The site on this MarR family transcriptional regulator from Methylobacterium posed a problem of mixed chemistry. It offered glutamates on a strand and a loop, arginines on a helix, and nonpolar and neutral polar side chains in between, all to be met by one 80-residue minibinder.

Target sequence: MKPLSTASEPLAVHGGADEPSPALRLATFMPYRLNVLATVISEGLAQLYAERFLLDIPGWRVLATIGEFGEITAKSIGQHAHMNKVKVSRAVADLEARGWIERQQNPDDMRESFLTLTVEGQRNYREIVPLAHSYEARLRANLNEQEQQIFDLVIDKILASVSARETHEK

Starting binder: METREERRRKRIRRKLKEIYEELKRKMAENNGKEDLEKIYKRHLGDYEWYFERDGGDPSVQDVLPDIAELLAELKKRIDQ

Structure prediction before any mutation:
């Protein structure tokens, strides 16, 4: 059986007789495609900051999350950036060791700390942000105005759909 | 209980005071023109960053005018 076979394709080259028909084709499976796209985009962005700031992708994601929210817990960083606890903890420790972030104990819950940028962290974040904006502009330049609007709309619709399932558990 | 916005304002004030004291200290310590230019560019960047966040509103960022005054004095030294 052929993975993408239609009745009108008599000489399909791949998916020969020795392979079963795949139940799932990754090339057209939206969750897989989005993951590949996000990975390639993240790696491309990292080319702009990694060597210059000695910062890896998890480090940038944590730094950017703190920069956006101003004050945030490690738990909330993991939720917003969709990073597991170990990756968040490692990135936080690295940024702390550099003196780019600082902790403030939460007076209302002594088991957690708020993370904020130091002056030095803010200075480094400020230098990376224009690079990130420039990279996004290059990606968007491949899209016309309608494509950009539809892309943003579709992203929002999909995100809202998957997020609504979590709120309905209650 | 202190709101998130109240904590934000306190944090910004502390960071601006830190920047002000750093700038004041470095102006007192450094007399070389090249060093002063580096100090100026760094702290101008700090000033612009915080100005952009709240439009320089003194009710939120009351230290910004003091930093601007030091930057103006530093610029005069550089241009001499």
């Amino acid at each position: 059986m052929k993975p993408l076979s239609t009745a009108s394709e008599p000489l399909a080259v791949h998916g020969g007789a020795d392979e079963p028909s795949p139940a799932l084709r990754l090339a057209t499976f939206m969750p897989y495609r989005l993951n590949v796209l996000a990975t390639v985009i993240s790696e491309g962005l990292a080319q702009l900051y990694a060597e210059r700031f000695l910062l890896d992708i998890p480090g940038w994601r944590v730094l950017a999350t703190i920069g956006e929210f101003g004050e945030i817990t490690a738990k909330s960083i993991g939720q917003h950036a969709h990073m597991n606890k170990v990756k968040v903890s490692r990135a936080v420790a690295d940024l702390e060791a550099r003196g780019w972030i600082e902790r403030q104990q939460n007076p209302d819950d002594m088991r957690e700390s708020f993370l904020t940028l130091t002056v030095e962290g803010q200075r480094n974040y400020r230098e990376i942000v224009p690079l990130a904006h420039s990279y996004e502009a290059r990606l968007r330049a491949n899209l016309n105005e309608q494509e950009q609007q539809i892309f943003d709309l579709v992203i929002d619709k999909i995100l809202a759909s998957v997020s609504a399932r979590e709120t309905h558990e209650k | 209980m202190e709101t998130r916005e109240e904590r934000r304002r306190k944090r910004i004030r502390r960071k601006l005071k830190e920047i002000y004291e750093e700038l004041k200290r470095k102006m007192a310590e450094n007399n070389g023109k090249e060093d002063l230019e580096k100090i100026y560019k760094r702290h101008l960047g700090d000033y612009e960053w915080y100005f952009e966040r709240d439009g320089g509103d003194p009710s939120v960022q009351d230290v910004l005018p003091d930093i601007a005054e030091l930057l103006a004095e530093l610029k005069k030294r550089i241009d001499q």

The binder initially laid its first helix across target E71, F114, T116 and V119, while its second faced target Q122, R123, Y125 and R126. All structures here were computed, so every effect on binding is a prediction, not a measurement. Each round modified the current lead, beginning with the starting binder.

## Round 1: E18R

E18R came out far behind in the prediction. Binder E18, on the first helix, had rested against target V119, and with arginine the complex could not be modelled reliably. That contact alone does not explain the loss, though extra positive charge on an already basic helix may have contributed.

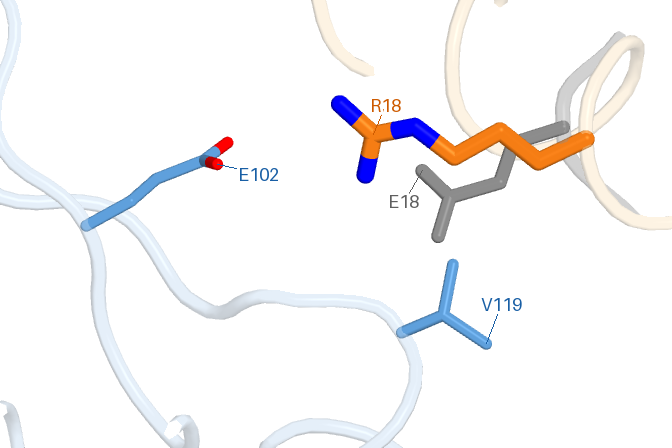
E18R laid onto the earlier pose near target E102 and V119, with the old side chain gray, the new one orange and target residues blue. These views use one predicted model apiece and draw its polar contacts as dashes; the discussion ignores those that don't recur across predictions.

## Round 2: G45W

With G45W, the modelled interface deteriorated sharply. Binder G45, on the second helix, had only grazed target R126, and the variant had no dependable docking arrangement. There was probably too little room for an indole ring.

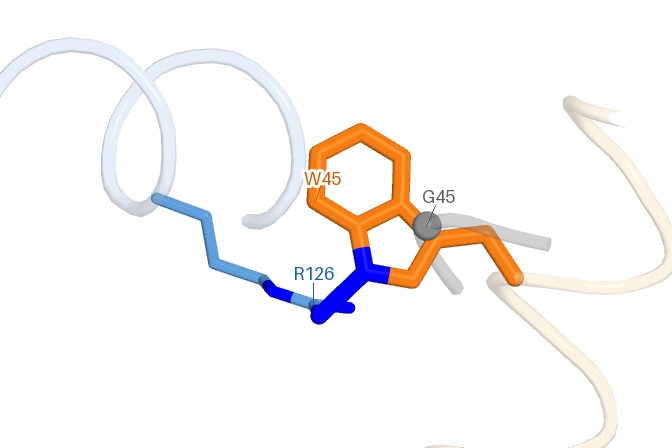
G45W and target R126.

## Round 3: E22F

E22F produced a large predicted loss. Binder E22, on the first helix, had formed a salt bridge with target R123, whereas the phenylalanine variant could not be placed with confidence. An aromatic ring can stack against arginine, but apparently it was no substitute for a carboxylate here.

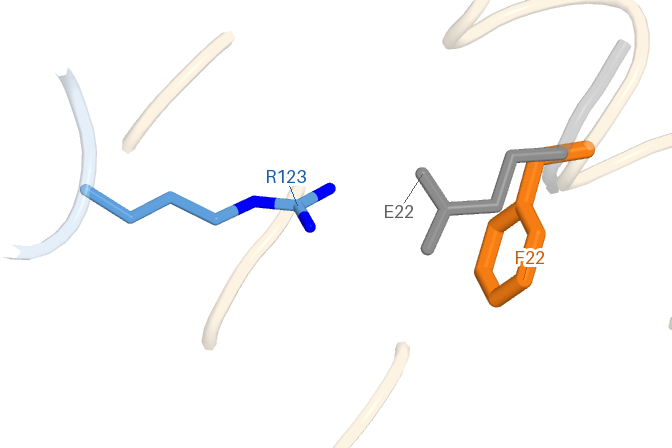
E22F laid onto the earlier pose, with target R123.

## Round 4: D46R

D46R scored far below the starting binder. On the binder's second helix, D46 had made salt bridges to both target R123 and R126. Reversing its charge left no trustworthy pose, plausibly because two attractions became repulsions.

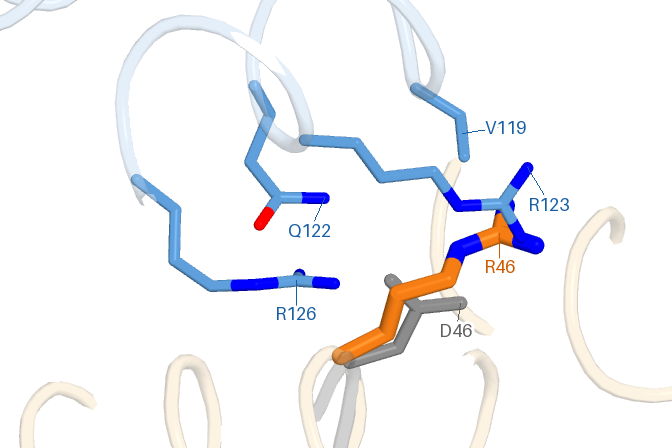
D46R laid onto the earlier pose among target V119, Q122, R123 and R126.

## Round 5: R9Q/R42E

R9Q/R42E came out ahead in the prediction and became the current lead. Binder R42, on the second helix, had pressed against target R123, putting two positive charges together. E42 kept the contact and made it a salt bridge. Position 9, on the first helix, had no consistent contact before or after. The charge reversal was therefore the likelier cause, although neither replacement was tested alone.

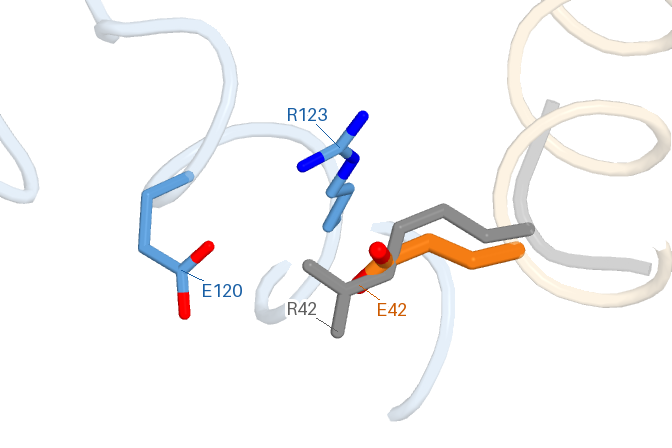
R42E with target E120 and R123.

## Round 6: R14H/W49M

R14H/W49M was far inferior by the score. Binder R14, on the first helix, had paired with target E102, and W49, on the second, had lain against target Q122, Y125 and R126. No reliable complex emerged. Histidine is shorter than arginine and mostly uncharged, and methionine lacks tryptophan's broad face, so either could have been responsible.

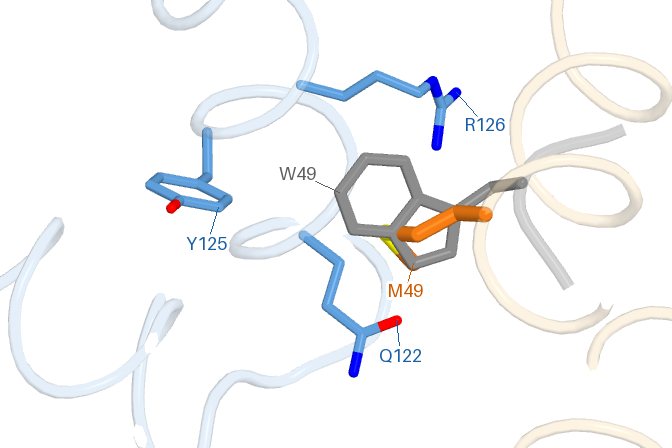
W49M with target Q122, Y125 and R126.

## Round 7: G45A

G45A gave a predicted gain and was carried forward. Like glycine, alanine only brushed target R126, so the contacts did not explain the result. A methyl group may have steadied the binder's second helix while fitting where tryptophan apparently could not.

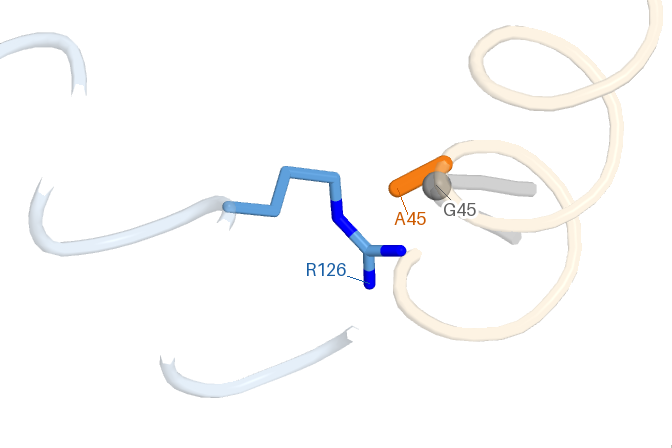
G45A beside target R126.

## Round 8: K15Q

The modelled interface improved with K15Q, which joined the current lead. On the binder's first helix, both lysine and glutamine hydrogen-bonded to the backbone of target L117 and leaned on V119. Elsewhere, binder W49 gained a hydrogen bond to target Q122. A neutral amide may have kept the backbone bond at a lower cost of shedding water than a charged amine.

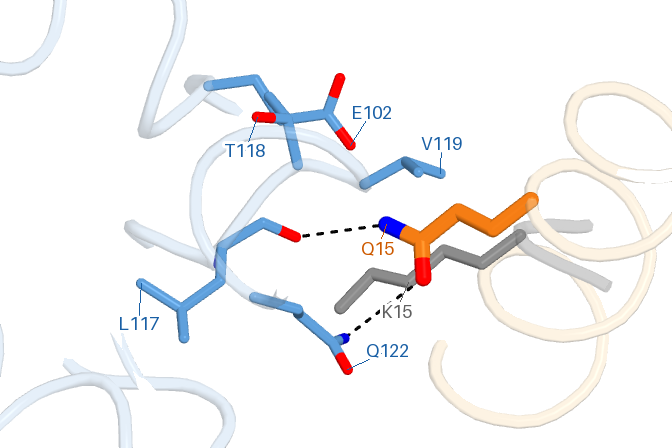
K15Q among target E102, L117, T118, V119 and Q122.

## Round 9: Q15L/E42D

Q15L/E42D scored below the current lead. Binder L15 touched target T118 and V119, but its side chain could not hydrogen-bond to the L117 backbone. Binder E42 had made a salt bridge with target R123 and a backbone hydrogen bond to R126, while the shorter D42 merely skimmed R126. The bond from binder W49 to target Q122 also disappeared. Both replacements removed polar contacts, so their shares of the loss remained unclear.

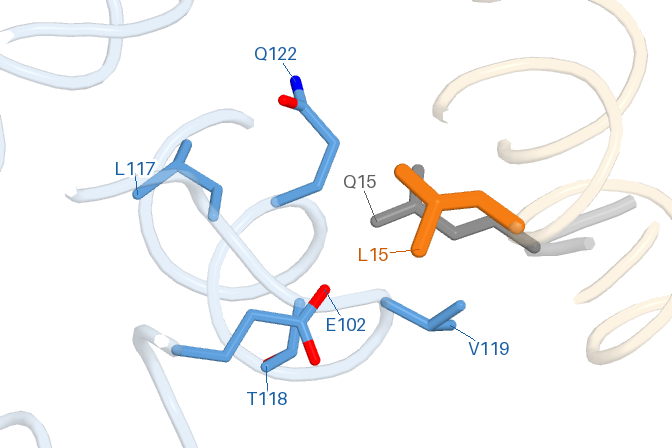
Q15L among target E102, L117, T118, V119 and Q122.

## Round 10: W49D

W49D brought a large predicted loss. The binder's tryptophan had covered target Q122, Y125 and R126 and hydrogen-bonded to Q122, and without it the docking became uncertain. Aspartate might seem a natural partner for R126, but this single replacement suggested that the broad ring mattered more than an opposite charge.

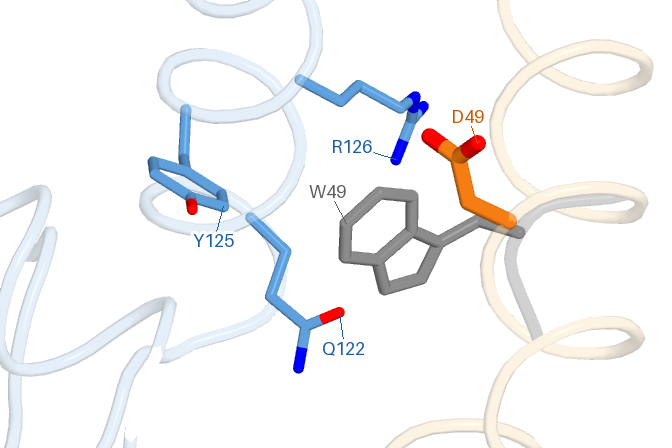
W49D laid onto the earlier pose, with target Q122, Y125 and R126.

## Round 11: R11P/Q15L

R11P/Q15L fell far behind in the prediction. Binder R11, on the first helix, had paired with target E71 and rested on T116, whereas proline touched G70. Binder L15 lay against target T118, V119 and Q122 without the L117 hydrogen bond.

The pose shifted too. Binder R4 lost its hydrogen bonds to the backbone of target F69 and E71, R7 lost its salt bridge to E71, and binder E18 came near the like-charged target E102. New contacts, from binder R4 to target F69 and binder H43 to target R123, did not compensate. Proline may have distorted the helix, but its effect was not isolated.

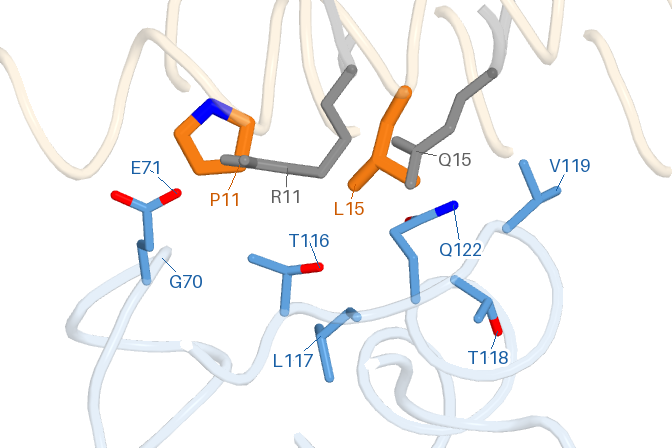
R11P/Q15L with target G70, E71, T116, L117, T118, V119 and Q122.

## Round 12: D46E

D46E scored about level with the current lead and was not kept. The longer acid retained salt bridges to target R123 and R126 and lay more closely along R126. Binder R53 gained a hydrogen bond to target Q122, but binder E42 lost its hold on R123. Those changes may have cancelled out. Alongside D46R, this suggested that charge mattered more than length at position 46.

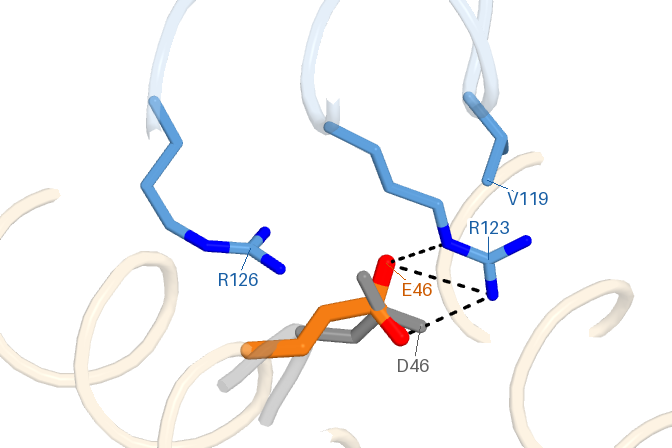
D46E with target V119, R123 and R126.

## Round 13: R7A/A45G

R7A/A45G was superior by the score and became the current lead. Binder R7, on the first helix, had contacted target F114 and formed a salt bridge with E71, while A7 touched Q104 instead. Position 45 still only grazed target R126.

The neighbours rearranged. Binder R4 exchanged its bonds to the target's F69 and E71 backbone for contact with P107 and F114, and binder R11 gained a hydrogen bond to target Q104. Binder W49 lost its bond to target Q122. Since A45G undid an earlier gain, R7A was the more plausible contributor, perhaps by making room for the nearby arginines, but it was never tested alone.

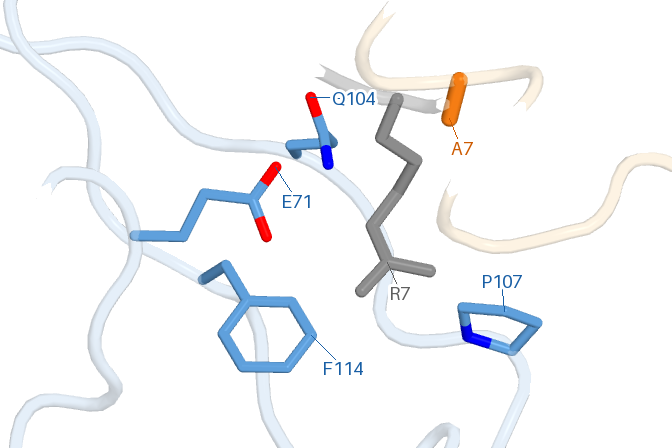
R7A with target E71, Q104, P107 and F114.

## Round 14: R11N/Q15N

R11N/Q15N led to a predicted loss. Binder R11 had reached target E71 with a salt bridge, Q104 with a hydrogen bond and T116 by direct contact, while N11 only rested against Q104. Binder Q15 had by then been hydrogen-bonding to both target E102 and the L117 backbone, while N15 kept just the V119 contact. Asparagine seemed too short at both positions, though their effects could not be separated.

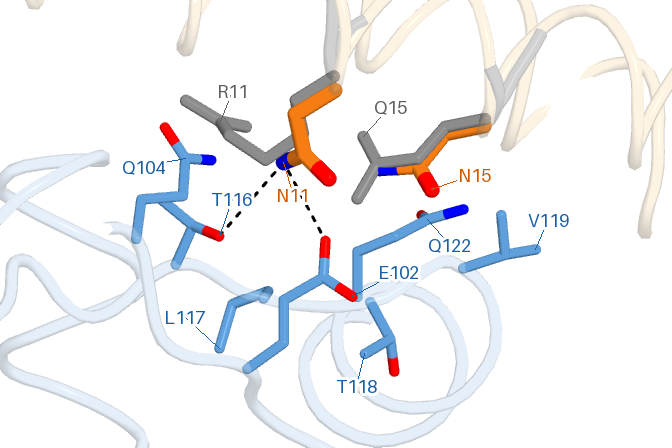
R11N/Q15N with target E102, Q104, T116, L117, T118, V119 and Q122.

## Round 15: E42D/W49E

E42D/W49E scored far below the current lead, with no credible bound arrangement. Binder E42 had engaged target R123 and R126, and W49 had spanned target L117, Q122, Y125 and R126. Losing the ring could have been enough, judging by W49D, but the shorter acid at 42 may have added to the damage.

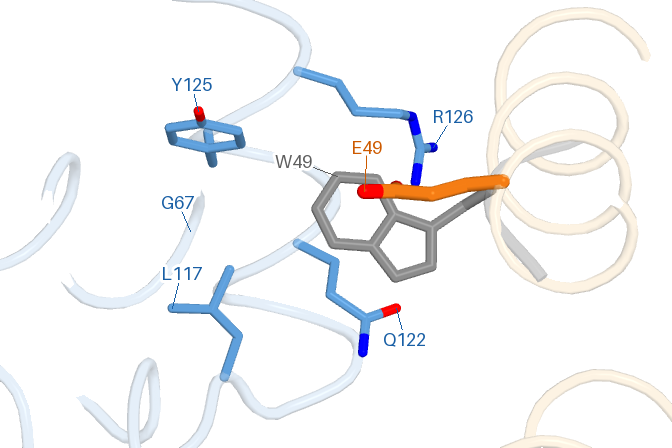
W49E laid onto the earlier pose, with target G67, L117, Q122, Y125 and R126.

## Round 16: Y50E

Under Y50E, the modelled interface deteriorated severely. Binder Y50, on the second helix, had both lain against target Q122 and hydrogen-bonded to it, and the variant's placement was unreliable. Glutamate can accept hydrogen bonds, but it probably could not replace the ring's surface or its support of the binder's fold.

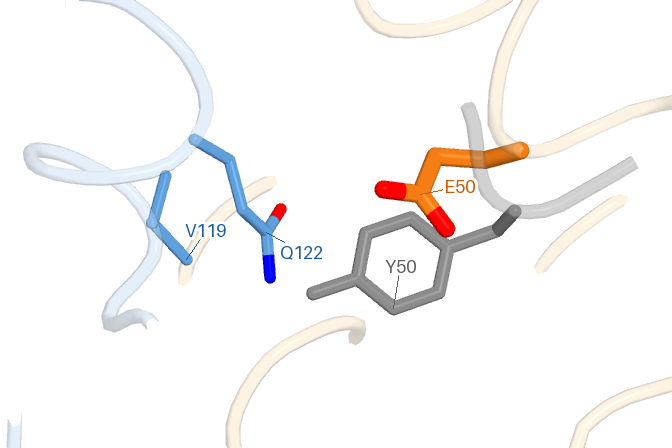
Y50E laid onto the earlier pose, with target V119 and Q122.

## What the target wants from a binder

The best design came from round 13 and carried R7A/R9Q/K15Q/R42E, with position 45 back at glycine. It scored far above the start, and its interface was predicted with confidence.

Final binder: METREEARQKRIRRQLKEIYEELKRKMAENNGKEDLEKIYKEHLGDYEWYFERDGGDPSVQDVLPDIAELLAELKKRIDQ

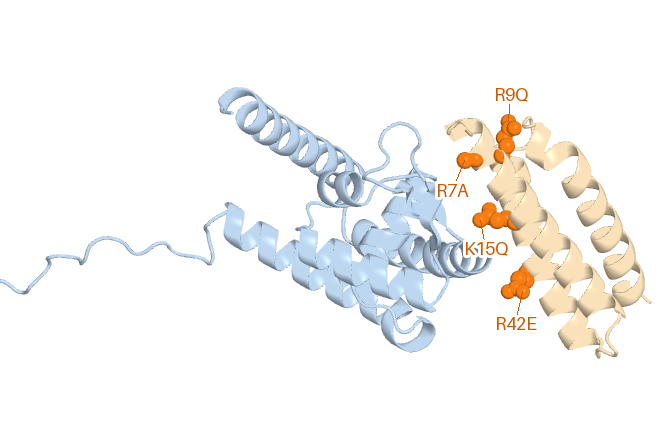
The final complex, with the target pale blue, the binder pale orange and side chains that differ from the start as orange spheres.

The predictions favored matching charge patch by patch. Target R123 and R126 were best met by acids at binder 22, 42 and 46, with glutamate's reach apparently useful at 42 and either acid acceptable at 46. On the other side, binder R4 and R11 paired with target E71, and R14 with E102, although none of these arginines was tested alone.

Between the charges, the models favored glutamine at binder 15 for the target's L117 backbone and E102, with binder E18 and I19 against target V119. They also favored binder W49 and Y50 around target Q122, with the tryptophan extending over L117, Y125 and R126. Small residues suited binder 45 and, less certainly, 7.

By these predictions, the things to avoid were arginine at binder 18, 46 and probably 42, phenylalanine at 22, great bulk at 45, and acids in place of the rings at 49 and 50. Proline at 11 and shorter or nonpolar side chains at 11 and 15 also looked unfavorable, on the weaker evidence of paired replacements.